# Fitting a minibinder to a PadR family regulator

The surface this binder covers spans helices, strands and loops, mixing aromatic rings and prolines with charged side chains. It belongs to a DNA-binding PadR family transcriptional regulator from Micromonosporaceae.

Target sequence: MAGSMVDGALVAVLDVLLDAWDRQAEVHGWEIMHRSRRSGPVVYRALDRLEEMGWITASWEALKAGEQRPRLRYYRIVAEKVDLARARTAGYHRPSPRLRPRFGT

Starting minibinder, 83 residues: GMTPREIMEDLVQAFWNAGLNPKKTPQEAAIEKMSEYSLKELKEALKALREYLEETKGKEPRYLRIFLQNFANFLEQYLKMLE

Predicted starting complex, target first:
Amino acid sequence: MAGSMVDGALVAVLDVLLDAWDRQAEVHGWEIMHRSRRSGPVVYRALDRLEEMGWITASWEALKAGEQRPRLRYYRIVAEKVDLARARTAGYHRPSPRLRPRFGT
Amino acid sequence: GMTPREIMEDLVQAFWNAGLNPKKTPQEAAIEKMSEYSLKELKEALKALREYLEETKGKEPRYLRIFLQNFANFLEQYLKMLE
């Protein structure tokens, strides 16, 4: 029964997703890894759990006509869950990674 | 020399841990590791990764498959930039 190891990671991931929500943006899992300071498996397991809970949605990027590049997977908090996400992250503080505009498209 | 599967595993390991380094983005860390291999080796590793994903279709865990799919997509994009 492996539920407890996700709690800290889940909060860290939610923090990044809430910041993206406040900017009206979707966020790629790699940015979540960078900003949460957690490994890929930890982040993606937390994302999978949040999706299963109905707190986030995920979609493969829709490419514009004429674009020939691999699709990336993006995540977004479900609007109806934002207040719950804020409550879950309240009083929890972590250093955020420095924001880096290094994601190319 | 290393097999395509071993190269794939080495690349995945490096990307796997990239979030732990506060001074580099995951992309920067992955590109640095990829630069250790030739274009041919990277193409073979991508093929091995996609074969692995097909071999393990329907097996758990789902989160790992999504992670690996994103990495395969990134590697493919990187290879196209080099060509």
């Amino acid at each position: 029964m492996a539920g407890s190891m996700v709690d800290g990671a889940l909060v860290a991931v939610l923090d990044v997703l809430l910041d993206a929500w406040d900017r009206q943006a979707e966020v790629h899992g790699w940015e979540i890894m960078h900003r949460s300071r957690r490994s890929g498996p930890v982040v993606y397991r937390a994302l999978d759990r949040l999706e299963e809970m109905g707190w986030i949605t995920a979609s493969w990027e829709a490419l514009k006509a004429g674009e020939q590049r691999p699709r990336l997977r993006y995540y977004r908090i479900v609007a109806e869950k934002v207040d719950l996400a804020r409550a879950r992250t309240a009083g929890y503080h972590r250093p955020s990674p420095r924001l880096r505009p290094r994601f190319g498209t | 020399g290393m097999t395509p599967r071993e190269i794939m595993e080495d690349l995945v390991q490096a990307f796997w841990n990239a979030g732990l380094n506060p001074k580099k983005t995951p992309q920067e860390a992955a590109i640095e590791k990829m630069s250790e291999y030739s274009l041919k080796e990277l193409k073979e590793a991508l093929k091995a990764l996609r074969e692995y994903l097909e071999e393990t279709k329907g097996k758990e865990p789902r989160y790992l498959r999504i992670f690996l799919q994103n990495f395969a997509n990134f590697l493919e994009q990187y290879l196209k930039m080099l060509e």

Every structure and binding outcome here is a computer prediction, not a measurement. Each candidate makes its swaps in the running best, initially the starting design. Binder residues are spelled out (tyrosine 63), while target residues take three-letter names (Tyr44).

## The target's helices and the loop between them

Q: Tyrosine 63, in the binder's fourth helix, touches the target's Pro41, Tyr44, Arg45 and Asp48, while isoleucine 66 meets Tyr44 and Arg73. Would swapping tyrosine 63 to histidine and isoleucine 66 to valine raise or lower predicted binding?

A: Lower it, most likely. The candidate has no reliable placement on the target. Smaller side chains may leave gaps, but neither swap can be blamed alone.

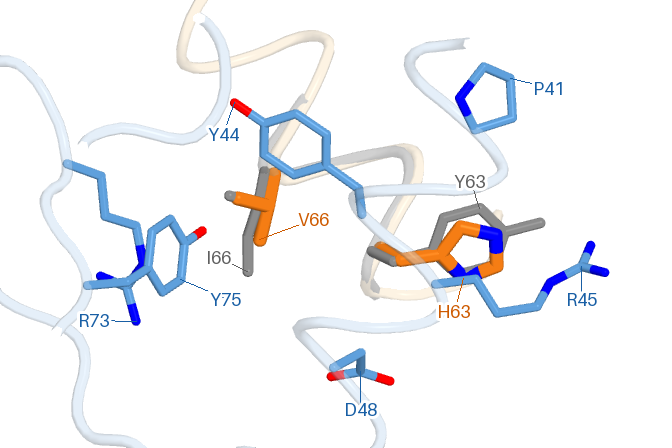
Tyrosine 63 to histidine and isoleucine 66 to valine near Pro41, Tyr44, Asp48 and Arg73, with old side chains gray, new ones orange and target residues blue. Here and below, any dashes link polar atoms that lie close in one sampled model; a bond that most other predictions lack is treated as absent in the text.

Q: Proline 26, in the second helix, rests against Trp30, Met33 and His34. Is proline 26 to valine affinity-enhancing, affinity-reducing or neutral?

A: Affinity-enhancing, by prediction, so this becomes the running best. Valine keeps Trp30 and Met33 but loses His34. The contacts alone don't explain the gain.

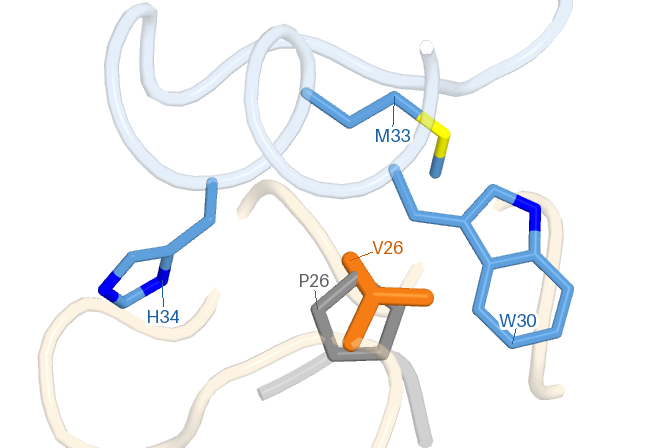
Proline 26 to valine beside the target's Trp30, Met33 and His34.

Q: Next door, glutamine 27 grazes Trp30. Does glutamine 27 to tyrosine make the binder stick better?

A: No, predicted binding worsens. Tyrosine lies against Trp30, but proline 22 loses contact with Arg37. A rigid ring here may nudge the neighboring binder loop.

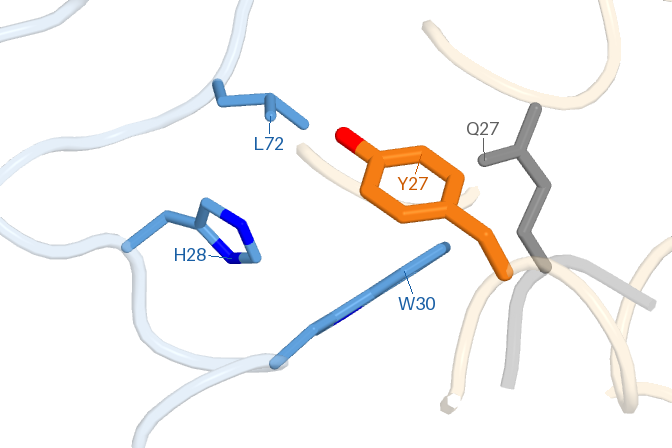
Glutamine 27 to tyrosine near the target's His28, Trp30 and Leu72.

Q: Leucine 20, in the first helix, leans on Arg38 in a target loop. Would leucine 20 to phenylalanine be expected to raise or lower binding?

A: Lower it, most likely. The ring reaches Arg37, Arg38 and Ser39, while proline 22 again loses Arg37. It may crowd the loop despite touching more of it.

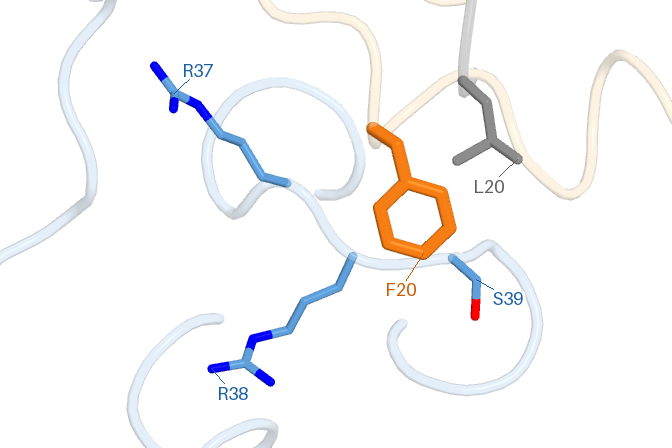
Leucine 20 to phenylalanine beside the target's Arg37, Arg38 and Ser39.

Q: Phenylalanine 67, in the fourth helix, nestles against Met33, Gly40 and Tyr44. How would you classify the effect of phenylalanine 67 to tryptophan?

A: Strongly affinity-reducing in the prediction. No dependable bound arrangement emerges, suggesting that this space cannot accommodate the larger double ring.

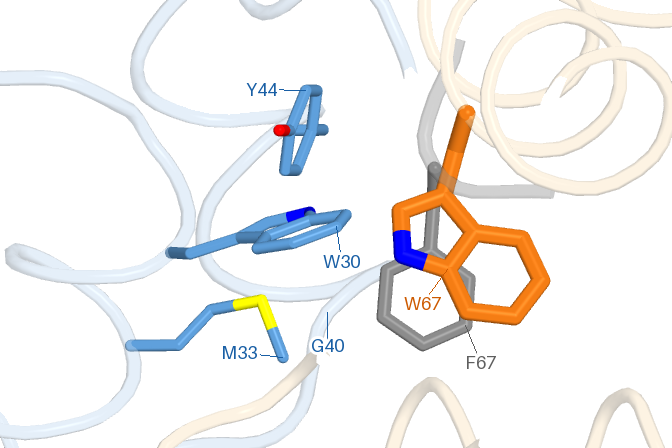
Phenylalanine 67 to tryptophan among the target's Trp30, Met33, Gly40 and Tyr44.

Q: Tryptophan 16, in the first helix, touches Pro41 and forms a backbone-to-backbone hydrogen bond with Gly40. Does tryptophan 16 to alanine help the binder stick?

A: Yes, predicted binding improves, and alanine carries forward. Both interactions survive, although glutamine 77 loses Pro70. A backbone bond needs no large side chain, and a methyl group may fit here more easily.

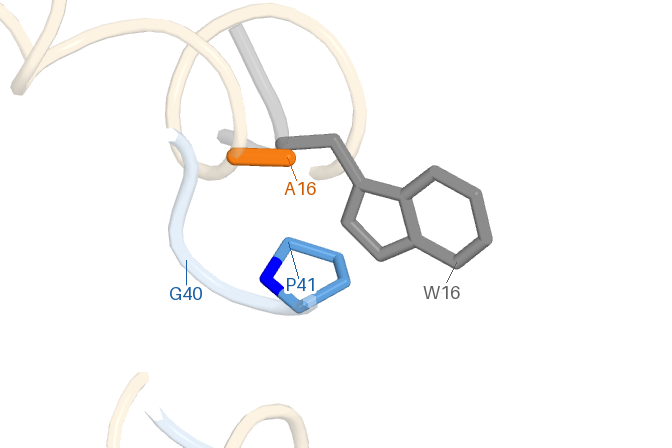
Tryptophan 16 to alanine beside the target's Gly40 and Pro41.

Q: Tyrosine 63 still lies across Pro41, Tyr44, Arg45 and Asp48. Would tyrosine 63 to glutamine raise or lower predicted binding?

A: Lower it, by a wide margin. Glutamine touches Tyr44, Asp48 and Tyr75, hydrogen bonds to Glu51, Arg73 and Tyr75, and makes a backbone hydrogen bond with Asp48. But the binder shifts, separating proline 22 from Arg37 and breaking asparagine 70's bond to the Arg73 backbone. The new polar contacts apparently cannot replace tyrosine's broad ring.

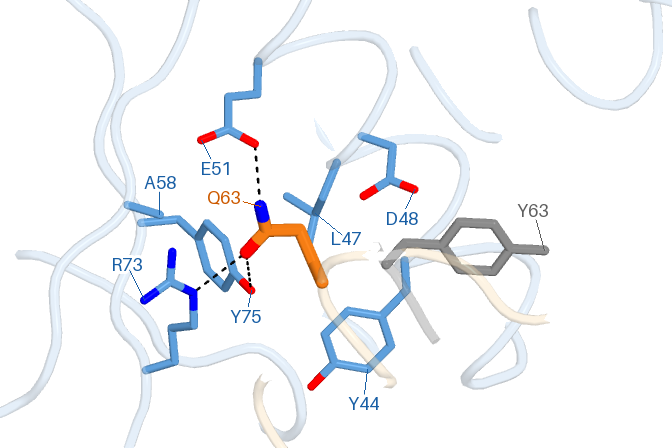
Tyrosine 63 to glutamine near the target's Tyr44, Asp48, Glu51, Arg73 and Tyr75.

## The flanking loops and charged patches

Q: Glutamine 77, late in the fourth helix, contacts Arg69 in another target loop. Is glutamine 77 to tryptophan affinity-enhancing, affinity-reducing or neutral?

A: Affinity-enhancing, as modelled, and it joins the running best. Tryptophan covers Arg69 and Pro70 and hydrogen bonds to the Gln68 backbone. Its flat face probably gives this loop more to rest against.

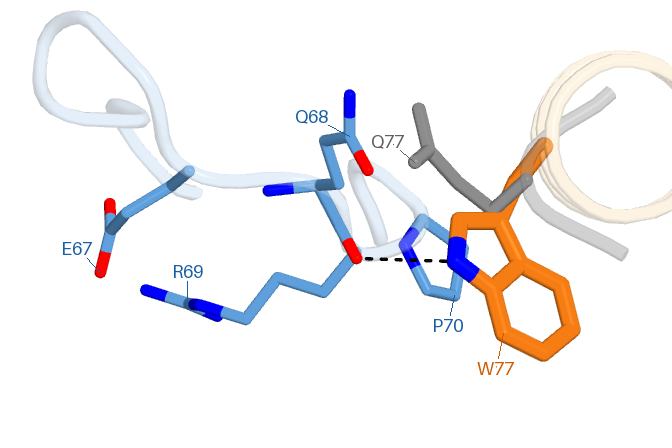
Glutamine 77 to tryptophan beside the target's Gln68, Arg69 and Pro70.

Q: Leucine 20 still touches Arg38. Does leucine 20 to glutamate make the binder hold tighter?

A: No, predicted binding stays roughly level, and leucine remains. Glutamate meets Arg38 and Ser39 without forming a salt bridge, which may be why the opposite charge brings no gain.

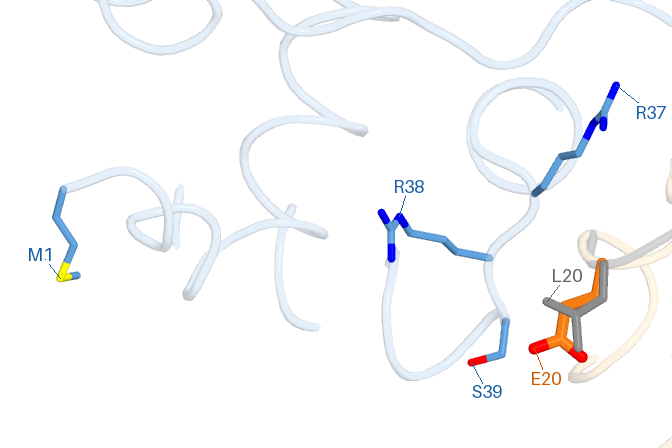
Leucine 20 to glutamate near the target's Arg37, Arg38 and Ser39.

Q: Glutamine 27 now rests on Trp30 and hydrogen bonds to His28. Would glutamine 27 to arginine be expected to raise or lower binding?

A: Neither, most likely, so glutamine stays. Arginine keeps the Trp30 contact without the hydrogen bond. Flexible polar side chains seem to suit this spot better than tyrosine does.

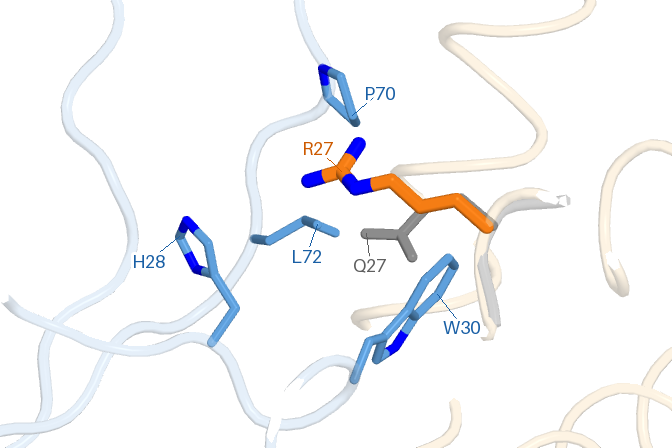
Glutamine 27 to arginine near the target's His28 and Trp30.

Q: Proline 22, in a binder loop, touches Arg37. Arginine 62, in the fourth helix, forms salt bridges with Asp48 and Glu51, close to the like-charged Arg73. How would you classify proline 22 to lysine together with arginine 62 to tyrosine?

A: Affinity-reducing, by prediction. Lysine only brushes Arg37, and tyrosine skims Asp48 and Arg73. Losing the salt bridges is a plausible cost, as is placing lysine near a positive charge, but this pair cannot separate the effects.

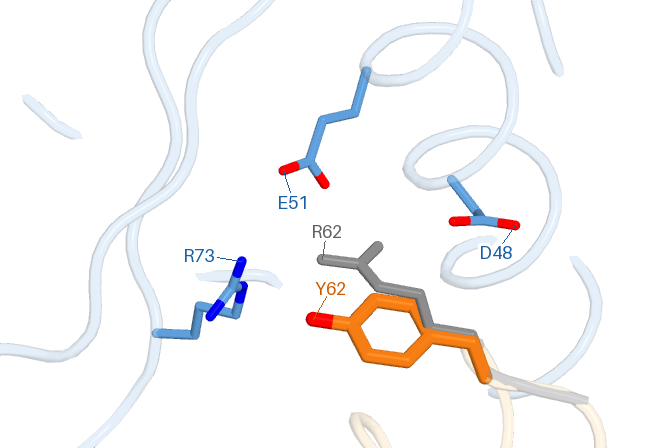
Arginine 62 to tyrosine beside the target's Asp48, Glu51 and Arg73.

## The aromatic center and its edges

Q: Phenylalanine 67 currently sits against Gly40 and Tyr44. Does phenylalanine 67 to arginine make the binder stick better?

A: No, predicted binding is far worse, and the binder's position becomes uncertain. Burying a charge where a nonpolar ring sits is probably costly.

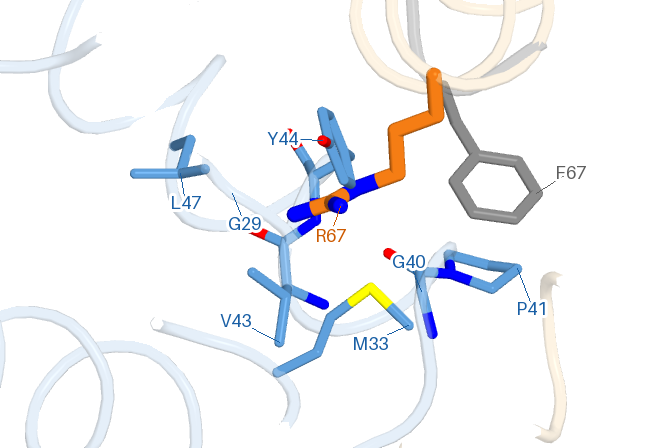
Phenylalanine 67 to arginine, overlaid on the earlier design's pose, near the target's Met33, Gly40 and Tyr44.

Q: Along the fourth helix, asparagine 70 touches Trp60 and Leu72 and hydrogen bonds to the Arg73 backbone, while phenylalanine 74 meets Trp30 and Pro70. Would asparagine 70 to serine plus phenylalanine 74 to leucine raise or lower predicted binding?

A: Raise it, most likely, and both carry forward. Serine hydrogen bonds to Trp30, and leucine keeps Trp30 and Pro70. The smaller pair may fit better around Trp30, though neither earns the credit alone. Proline 22 loses Arg37 here too, so that contact appears dispensable.

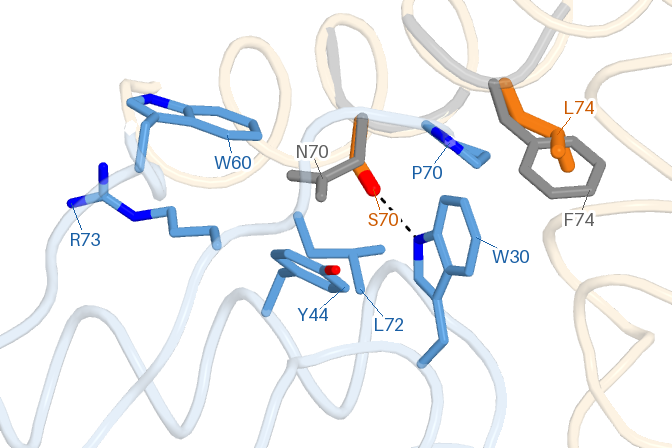
Asparagine 70 to serine and phenylalanine 74 to leucine among the target's Trp30, Trp60, Pro70 and Arg73.

Q: Methionine 81, near the binder's end, just reaches Gln68. Is methionine 81 to valine affinity-enhancing, affinity-reducing or neutral?

A: Neutral in the prediction, so methionine stays. Valine makes no lasting target contact, suggesting that the original touch contributes little.

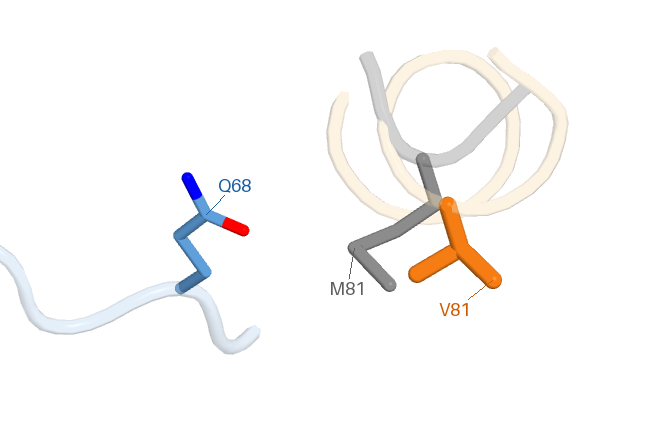
Methionine 81 to valine near the target's Gln68.

Q: Tryptophan 77 lies over Arg69 and Pro70 and hydrogen bonds to the Gln68 backbone. Does tryptophan 77 to tyrosine improve the grip?

A: No, computed binding is about the same, and tryptophan remains. Tyrosine touches Gln68, Arg69 and Pro70 without that bond, so aromatic packing probably matters more.

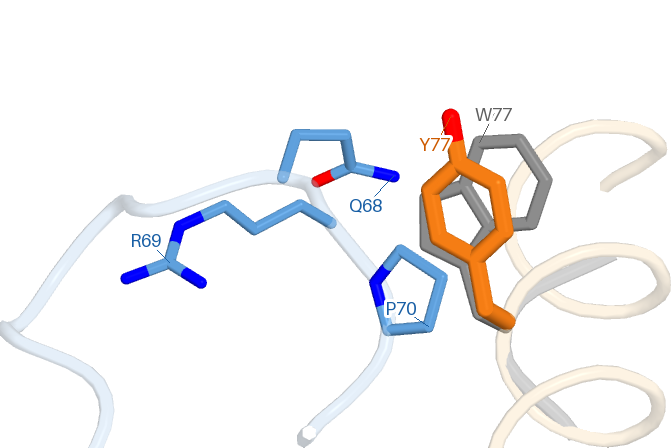
Tryptophan 77 to tyrosine beside the target's Gln68, Arg69 and Pro70.

Q: Asparagine 17, in the first helix, makes glancing contact with Ser39. Would asparagine 17 to arginine be expected to raise or lower binding?

A: Neither, and the running best stands. Arginine finds no steady partner, probably because this position lies at the fringe of the interface.

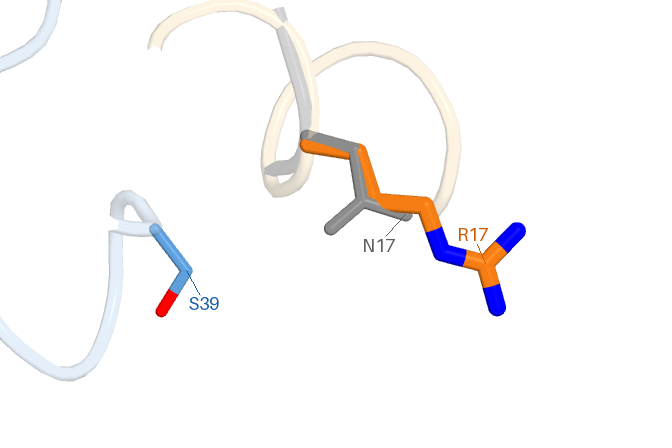
Asparagine 17 to arginine near the target's Ser39.

Q: Asparagine 73, in the fourth helix, rests against Arg71 and hydrogen bonds to its backbone. How would you classify asparagine 73 to aspartate?

A: Neutral, as modelled, so asparagine stays. Aspartate still touches Arg71 but trades the backbone bond for a salt bridge, apparently an even exchange.

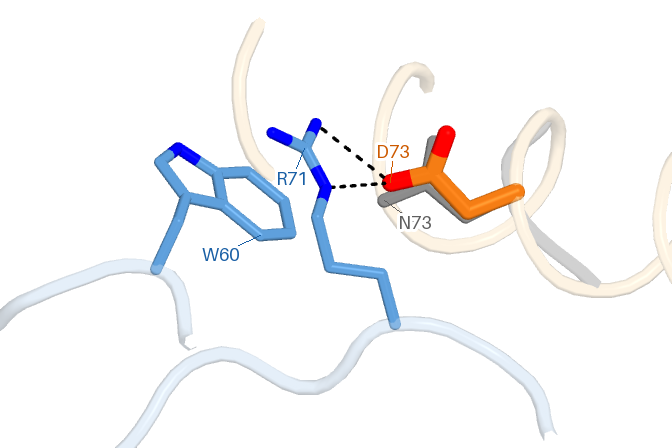
Asparagine 73 to aspartate near the target's Trp60 and Arg71.

## The whole interface

The best design carries tryptophan 16 to alanine, proline 26 to valine, asparagine 70 to serine, phenylalanine 74 to leucine and glutamine 77 to tryptophan. Its predicted binding ranks far above the starting design's, and its interface is confidently modelled.

Final sequence: GMTPREIMEDLVQAFANAGLNPKKTVQEAAIEKMSEYSLKELKEALKALREYLEETKGKEPRYLRIFLQSFANLLEWYLKMLE

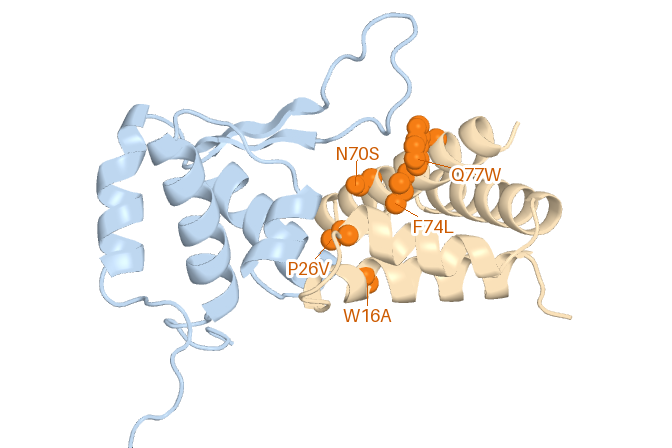
The final complex, with the target pale blue, the binder pale orange and side chains that differ from the start as orange spheres.

The predictions favor a binder whose fourth helix carries most of the interface. Tyrosine 63 and phenylalanine 67 seat their rings around the target's Pro41 and Tyr44, supported by isoleucine 66, while arginine 62 pairs with Asp48 and Glu51. Position 77 does best with an aromatic ring, tryptophan or tyrosine, against Arg69 and Pro70.

Elsewhere they favor compact side chains: alanine 16 against Gly40 and Pro41, and valine 26 with the serine 70 and leucine 74 pair around Trp30. The swaps tried at binder positions 17, 73 and 81 make little predicted difference. The changes to avoid are extra bulk or charge at 67, trading the ring at 63 for hydrogen bonds, aromatic rings at 20 or 27 and, less certainly, giving up the salt bridges at 62.